A nanobody against a SprT-like domain-containing protein from Acholeplasma laidlawii

Target sequence: MNNEKIIDIGTQIVSKILDFPIPELYIIEQSKLPNKEITGIYSFGENEIIFNEEWVNRSQWIEVIITVFHEMRHAYQGYCIRTKNRESAETIKAWESEINCYIMPSGKNNGIDDKSYLTQEIEIDAIAFAHWIVKKEFDLKTVIPDLIKKKVNEKIKTFEIIGITQINL

Starting nanobody: QVQLVETGGGLVQPGGSLRLSCTASGFSISKKAMTWYRQAPGKQRELVAVIFTLSELKNYTDSVRGRFTISRDNTKNMVYLQMNSLKPEDTAVYYCNVFQGSSWGQGTQVTVSS

In silico complex, binder last:
Amino acid sequence: MNNEKIIDIGTQIVSKILDFPIPELYIIEQSKLPNKEITGIYSFGENEIIFNEEWVNRSQWIEVIITVFHEMRHAYQGYCIRTKNRESAETIKAWESEINCYIMPSGKNNGIDDKSYLTQEIEIDAIAFAHWIVKKEFDLKTVIPDLIKKKVNEKIKTFEIIGITQINL
Amino acid sequence: QVQLVETGGGLVQPGGSLRLSCTASGFSISKKAMTWYRQAPGKQRELVAVIFTLSELKNYTDSVRGRFTISRDNTKNMVYLQMNSLKPEDTAVYYCNVFQGSSWGQGTQVTVSS
Repeated sequence: MNNEKIIDIGTQIVSKILDFPIPELYIIEQSKLPNKEITGIYSFGENEIIFNEEWVNRSQWIEVIITVFHEMRHAYQGYCIRTKNRESAETIKAWESEINCYIMPSGKNNGIDDKSYLTQEIEIDAIAFAHWIVKKEFDLKTVIPDLIKKKVNEKIKTFEIIGITQINL
Repeated sequence: QVQLVETGGGLVQPGGSLRLSCTASGFSISKKAMTWYRQAPGKQRELVAVIFTLSELKNYTDSVRGRFTISRDNTKNMVYLQMNSLKPEDTAVYYCNVFQGSSWGQGTQVTVSS
């Protein structure tokens, strides 16, 4: 299965679990991106996800799909902010406030070593969600940066509790 | 030992139906995305259908969409493929597997011929 199909499947998985529309998706030549280290990125302003074509073509399927889960979680955060729905007002305000002061990744190692990027709550949420989905859908484990491992694991536990309750209701 | 055993193949006329079954042993399918693949003579093995666990999403290759249905019974550790409106181009050996898995069973032959 090629990685463009993996992107399609990954977006459908998250859209179905979280029940929200898939944003516009683009696969863009690396030479046309502002930074060649970009793999995938969600734009809150444009409500779109952009993938680096060269990265898509060279990467393993699991690396691609976890990135899709991560960016789709950001798309969900944007959806909640625009609709004022699905999450508590406190959560939505916290996400909205952080997006207004958003710290972009350094563009190296997918931000794994980028403390300012990784410690943002919207990034903790997206990383935790992506690891949770990979575990639940495929029974696979992925690497969490040590800097944020405790916060991410705590967030995963909340998804496990909420997920069971929400799915059964 | 992990095993996948496919059954339910046979000879059928165009427009006919078959139901394939896959019995898994040595692991629980409840935690795995499960697939059906097929291989026609002289062709590469291709994905036919996939069923996911948490989302319960089902995805199909375009040539079978609307005719085939993948399903699972986690309590029996079984995966199914209901094949309707069969065409000669559906003739192949059918295999089940874990999503992106590399270990294959014997498969079950489906032959669609007038």

The site joins a helical face of the target, including Ile9, Ile13, Lys16 and Ile17, to Trp61 and the stretch from Trp132 to Asp139. The nanobody, numbered sequentially, meets it mainly through CDR2, with CDR1 beside the target's Asp139 and CDR3 against its Trp61. All structures and binding effects here come from computation, not measurement. Each variant is built on and compared with the current lead, initially the starting nanobody.

Carrying Ser55 to Ala and Ser102 to Asp, the modelled complex appears far less stable. No reliable pose emerges. Alanine lacks the hydroxyl that CDR2's Ser55 offers the target's Glu137, a plausible cost, though the new charge at 102, previously without steady contacts, may contribute.

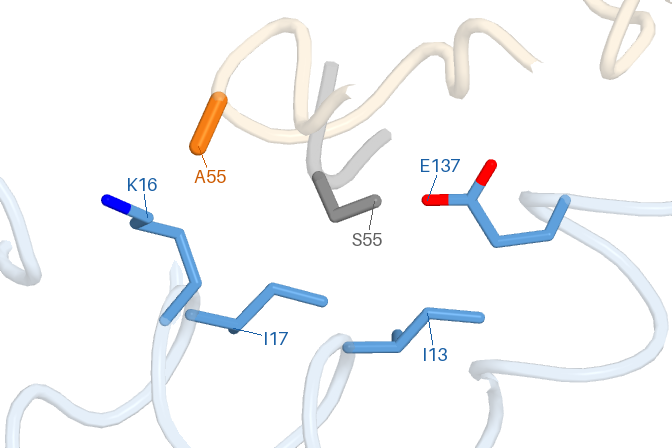
Ser55 to Ala near the target's Lys16 and Glu137, with the old side chain gray, the new one orange and target residues blue. Dashes in these pictures mark polar contacts in a single prediction; only those that persist from model to model count as bonds in the text.

Introduced together, Ser55 to Gly and Phe99 to Trp are a large predicted setback for binding. Again the nanobody finds no convincing placement. Glycine removes the hydroxyl, while tryptophan enlarges a CDR3 ring already lying against the target's Met1, Ile6, Trp61 and Phe138. Either could be responsible.

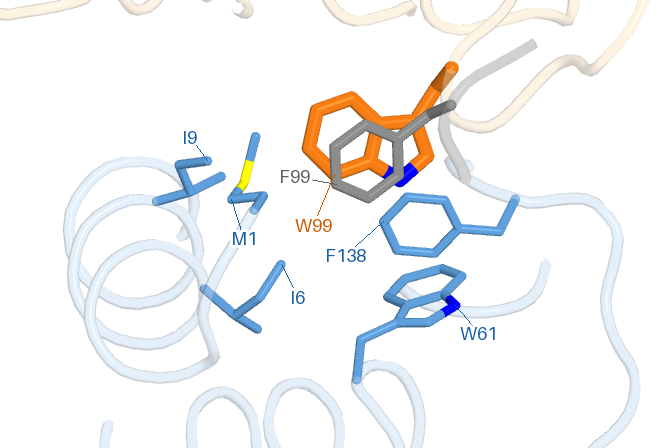
Phe99 to Trp among the target's Met1, Ile6, Trp61 and Phe138.

Under Thr53 to Ala and Asn59 to Leu, the interface is expected to strengthen. Ala53 gives up threonine's side-chain hydrogen bonds but keeps its backbone bond to the target's Glu137. Position 59 trades a hydrogen bond with the target's Lys5 for packing on Ile9, which suits leucine. The credit cannot be divided, and both edits enter the current lead.

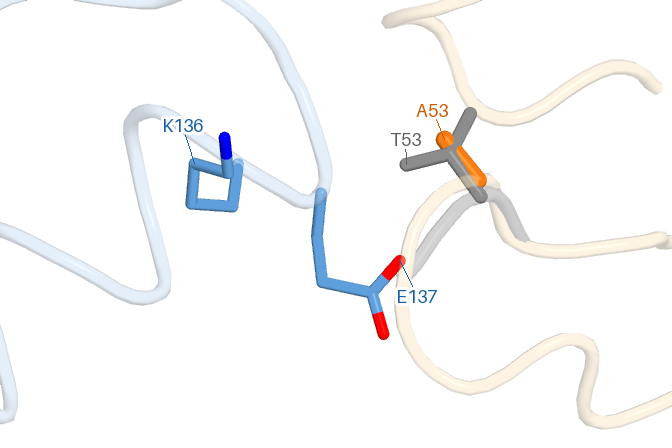
Thr53 to Ala beside the target's Lys136 and Glu137.

With Lys31 to Ser in CDR1, the computed complex appears more stable. Both residues touch the target's Asp139 and bond to it backbone to backbone, so the contacts do not explain the gain. Removing a positive charge near the target's Lys135 and Lys136 may help. Ser31 is carried forward.

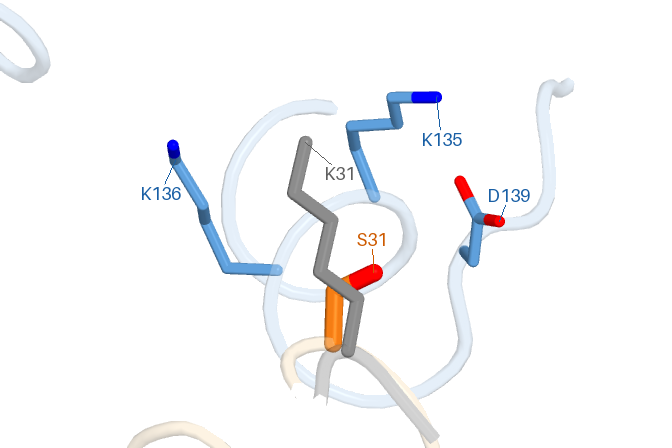
Lys31 to Ser near the target's Lys135, Lys136 and Asp139.

Ser55 to Thr with Ser102 to Glu is a major setback for predicted binding. Threonine keeps the hydrogen bonds to the target's Glu137, but the backbone bond to Lys16 goes, as does the binder's Leu57 contact with that lysine. A hydroxyl may not suffice if the extra methyl crowds the site, although Glu102, which makes no steady contact, could share the blame.

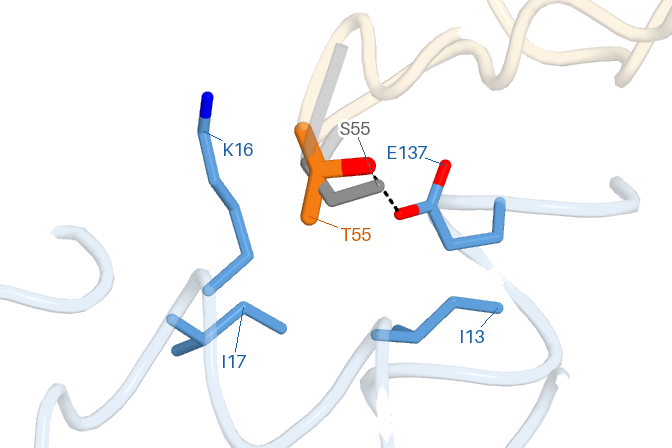
Ser55 to Thr among the target's Lys16, Ile17 and Glu137.

Under Leu57 to Met, the modelled interface weakens. Leucine covers the target's Gln12, Ile13 and Lys16, whereas methionine holds only the first two. Both are hydrophobic, so leucine's branched shape probably matters on this helix.

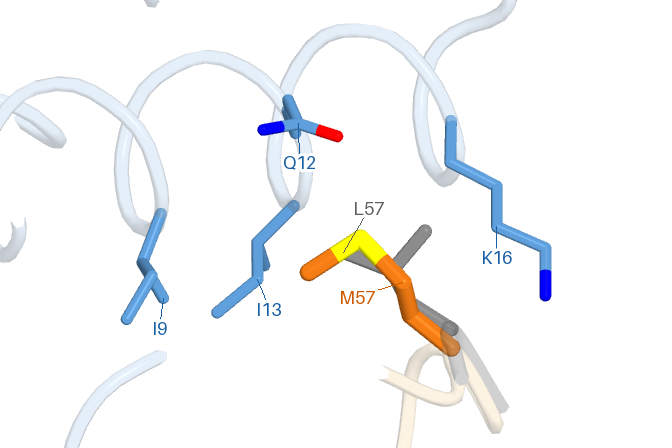
Leu57 to Met against the target's Gln12, Ile13 and Lys16.

Carrying Ser31 to Tyr and Gln100 to Tyr, the predicted complex appears about as stable as the current lead. Tyr31 reaches the target's Lys136, and Tyr100 adds packing on Ile6 and a hydrogen bond to the Met1 backbone. But the binder's Phe99 loses Ile6 and Ile9, so the gains may simply be offset. Neither edit is kept.

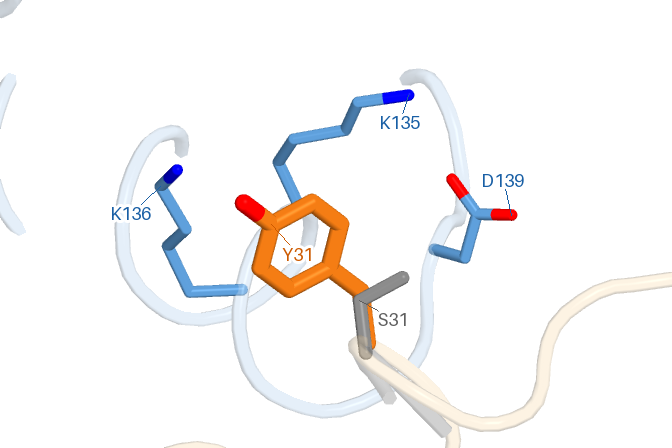
Ser31 to Tyr near the target's Lys135, Lys136 and Asp139.

Paired with Leu54 to Val, Ser31 to Tyr is computed to set binding back. Leu54 in CDR2 packs against the target's Ile17, Trp132, Lys136 and Glu137, but valine packs only against Lys136. Since Tyr31 was tolerated in the previous pairing, an underfilled hydrophobic patch is the likelier cause.

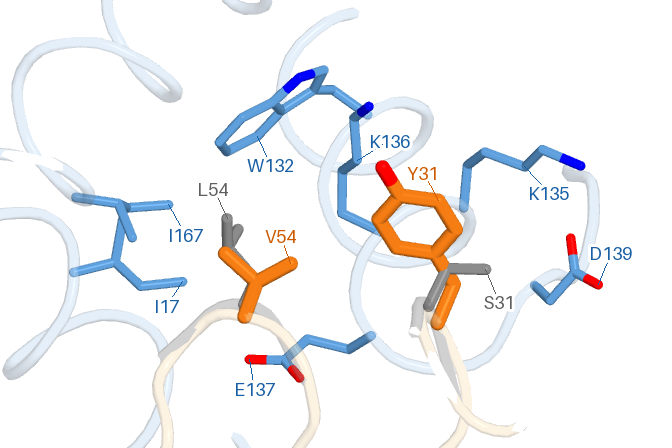
Leu54 to Val and Ser31 to Tyr with the target's Ile17, Trp132, Lys136 and Asp139.

Under Phe99 to Asn, the interface is predicted to become far weaker. The model settles on no dependable pose. In the current lead, the ring touches the target's Met1, Ile6, Ile9, Trp61 and Phe138, a largely nonpolar cluster that a small amide presumably cannot cover.

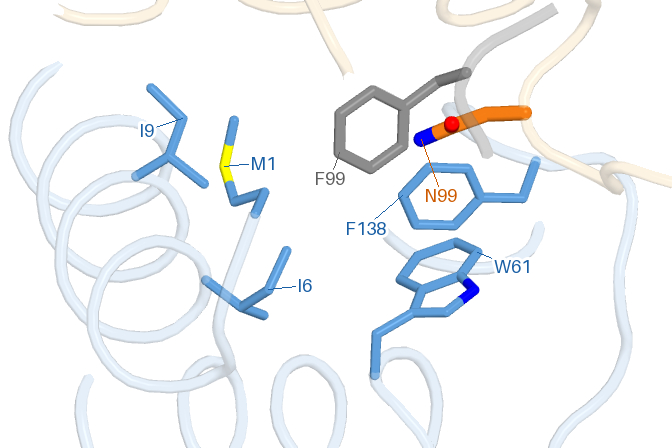
Phe99 to Asn among the target's Met1, Ile6, Ile9, Trp61 and Phe138.

With Ala53 to Met and Ser55 to Glu, the modelled complex appears much less stable. Its pose is too uncertain to read. Both edits lengthen small residues that bond to the target's Glu137, and Glu55 would bring like charges together, so crowding and repulsion are both plausible.

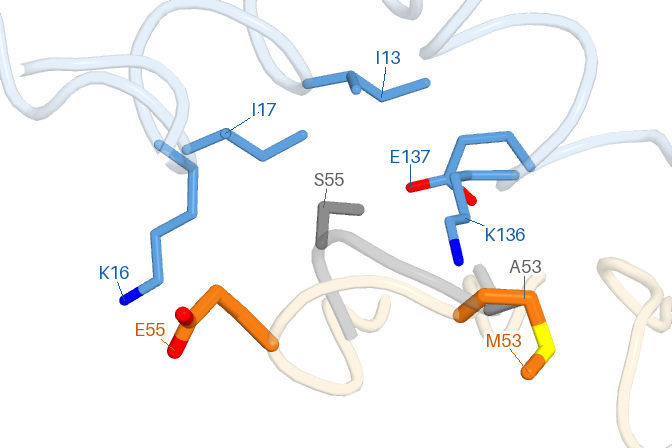
Ser55 to Glu and Ala53 to Met near the target's Lys16, Lys136 and Glu137.

Introduced into CDR1, Ala33 to Pro is a large setback for expected binding. Proline still rests on the target's Phe138, but alanine's backbone hydrogen bond to Glu137 disappears. Proline has no amide hydrogen to donate and restricts the backbone, which probably explains the loss.

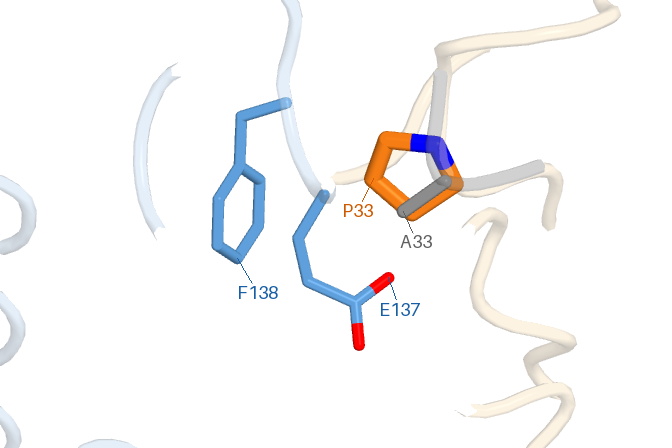
Ala33 to Pro beside the target's Glu137 and Phe138.

Under Leu57 to Tyr and Leu59 to Lys, the computed interface grows weaker. Lys59 gains a salt bridge with the target's Asp8 and still touches Ile9. Tyr57, however, exchanges Lys16 for Ile9, and the binder's Ser55 loses its backbone bond to Lys16. The salt bridge apparently does not compensate.

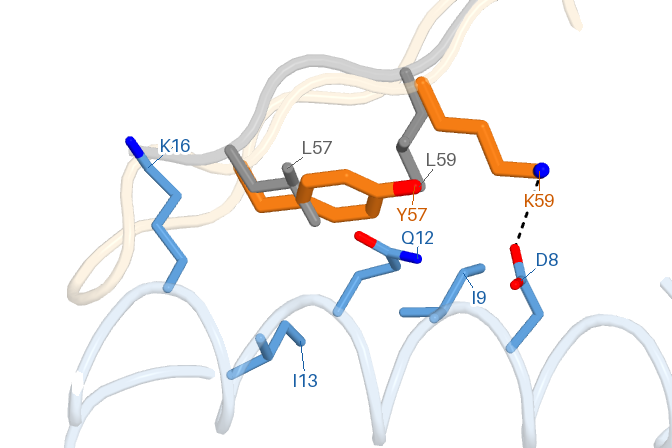
Leu57 to Tyr and Leu59 to Lys along the target's Asp8, Ile9, Gln12, Ile13 and Lys16.

Carrying Leu59 to Phe, the modelled complex appears roughly as stable as the current lead. The ring keeps the target's Ile9 and adds Gln12, while the binder's Phe99 loses Ile9. Either hydrophobic residue seems to serve, and leucine stays.

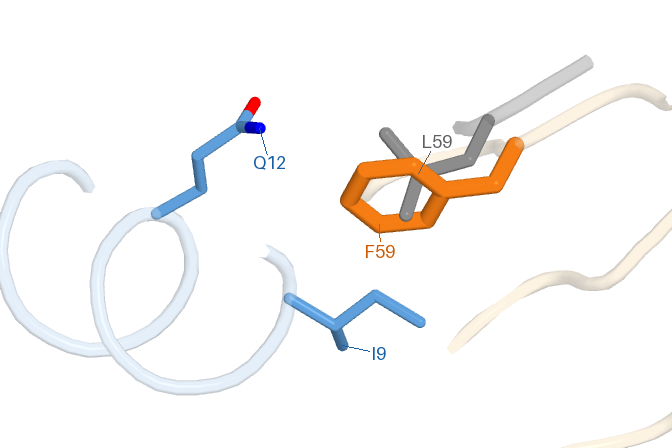
Leu59 to Phe against the target's Ile9 and Gln12.

Together, Leu57 to Asp and Phe99 to Trp are a severe predicted setback. No credible pose remains. Aspartate would put a charge against the target's Ile13, and tryptophan may be too bulky for the cluster around Trp61, though it is never tested alone.

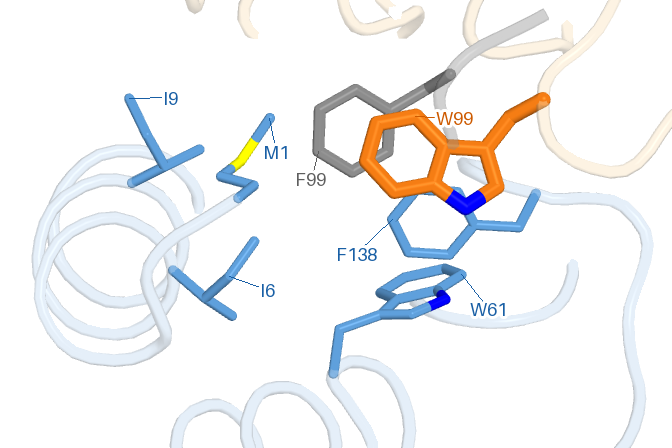
Phe99 to Trp with the target's Met1, Ile6, Ile9, Trp61 and Phe138.

Under Lys32 to Tyr and Ser55 to Ala, the interface is expected to weaken greatly. Tyr32 replaces a salt bridge to the target's Asp139 with a hydrogen bond, and Ala55 only grazes Lys16, Ile17 and Glu137. The binder's Ala33 and Phe52 also lose the target's Phe138. Two polar anchors are compromised at once, so neither can be singled out.

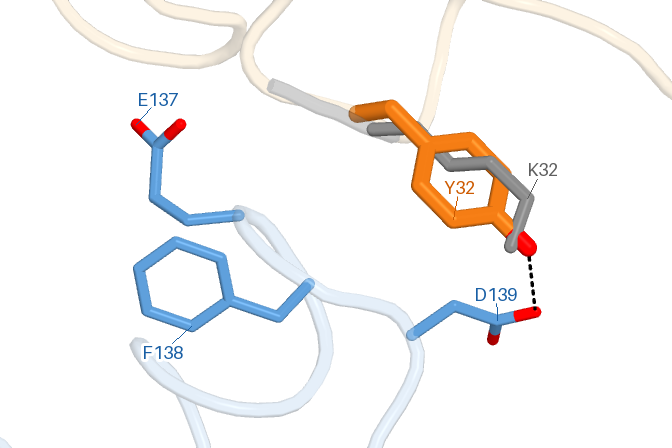
Lys32 to Tyr beside the target's Glu137, Phe138 and Asp139.

With Leu54 to Phe and Glu56 to Gly, the predicted complex appears more stable. Phe54 keeps all of leucine's contacts and adds the target's Ile133 and Ile167, while position 56 only brushes Lys16 before and after. Fuller hydrophobic packing is the natural inference, but glycine may also ease the CDR2 turn. Both edits join the current lead.

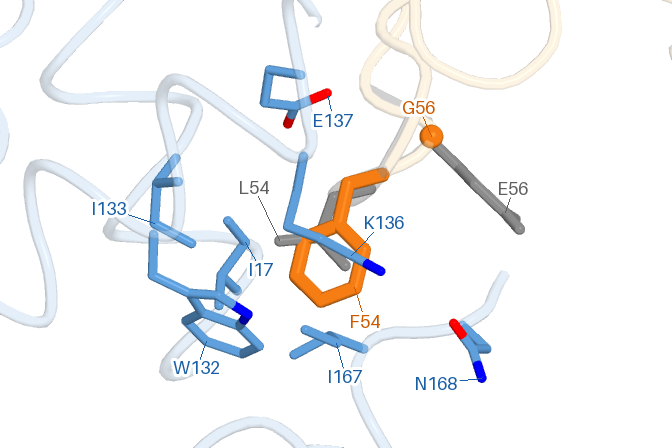
Leu54 to Phe and Glu56 to Gly near the target's Ile17, Trp132, Ile133 and Ile167.

Introduced into this lead, Phe54 to Trp and Leu57 to Asn are a setback for modelled binding. Trp54 exchanges the target's Ile167 for Leu169, and Asn57 loses Gln12 and Lys16 while picking up Ile9. The nanobody shifts, and its Ser31 and Ala33 lose their backbone bonds to the target. The larger ring, the polar residue at 57 or both may drive the movement.

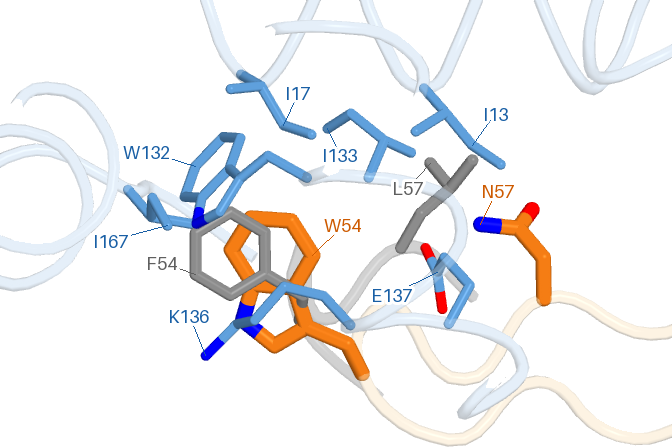
Phe54 to Trp and Leu57 to Asn among the target's Ile13, Ile17, Trp132 and Ile167.

The best design overall carries Lys31 to Ser, Thr53 to Ala, Leu54 to Phe, Glu56 to Gly and Asn59 to Leu. It is predicted to bind far better than the starting nanobody, with a confidently modelled interface.

Final nanobody: QVQLVETGGGLVQPGGSLRLSCTASGFSISSKAMTWYRQAPGKQRELVAVIFAFSGLKLYTDSVRGRFTISRDNTKNMVYLQMNSLKPEDTAVYYCNVFQGSSWGQGTQVTVSS

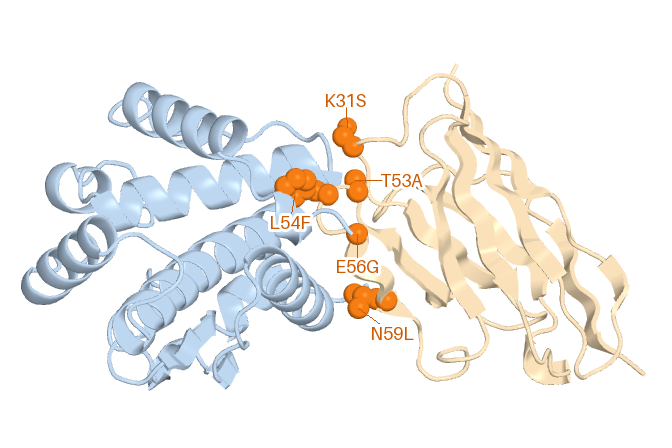
The final complex, with the target pale blue, the nanobody pale orange and side chains that differ from the start as orange spheres.

Against this target, the predictions favor well-fitted hydrophobic side chains around a set of backbone hydrogen bonds. On the binder, that means phenylalanine at 54 for the Trp132 patch, phenylalanine at 99 for the Trp61 cluster, leucine at 57 reaching Lys16, and leucine or phenylalanine at 59 over Ile9. The unedited Phe52 covers the target's Ile9, Ile13 and Phe138. Small residues are favored for bonding to the target's Glu137 to Asp139 stretch: serine at 31 and 55, and alanine at 33 and 53.

The predictions argue against proline at 33, a small polar residue at 99 and replacing Leu57. From paired edits only, they also discourage replacing Ser55, shrinking 54, and tryptophan at 54 or 99. New contacts seem worthwhile only when the existing anchors stay in place.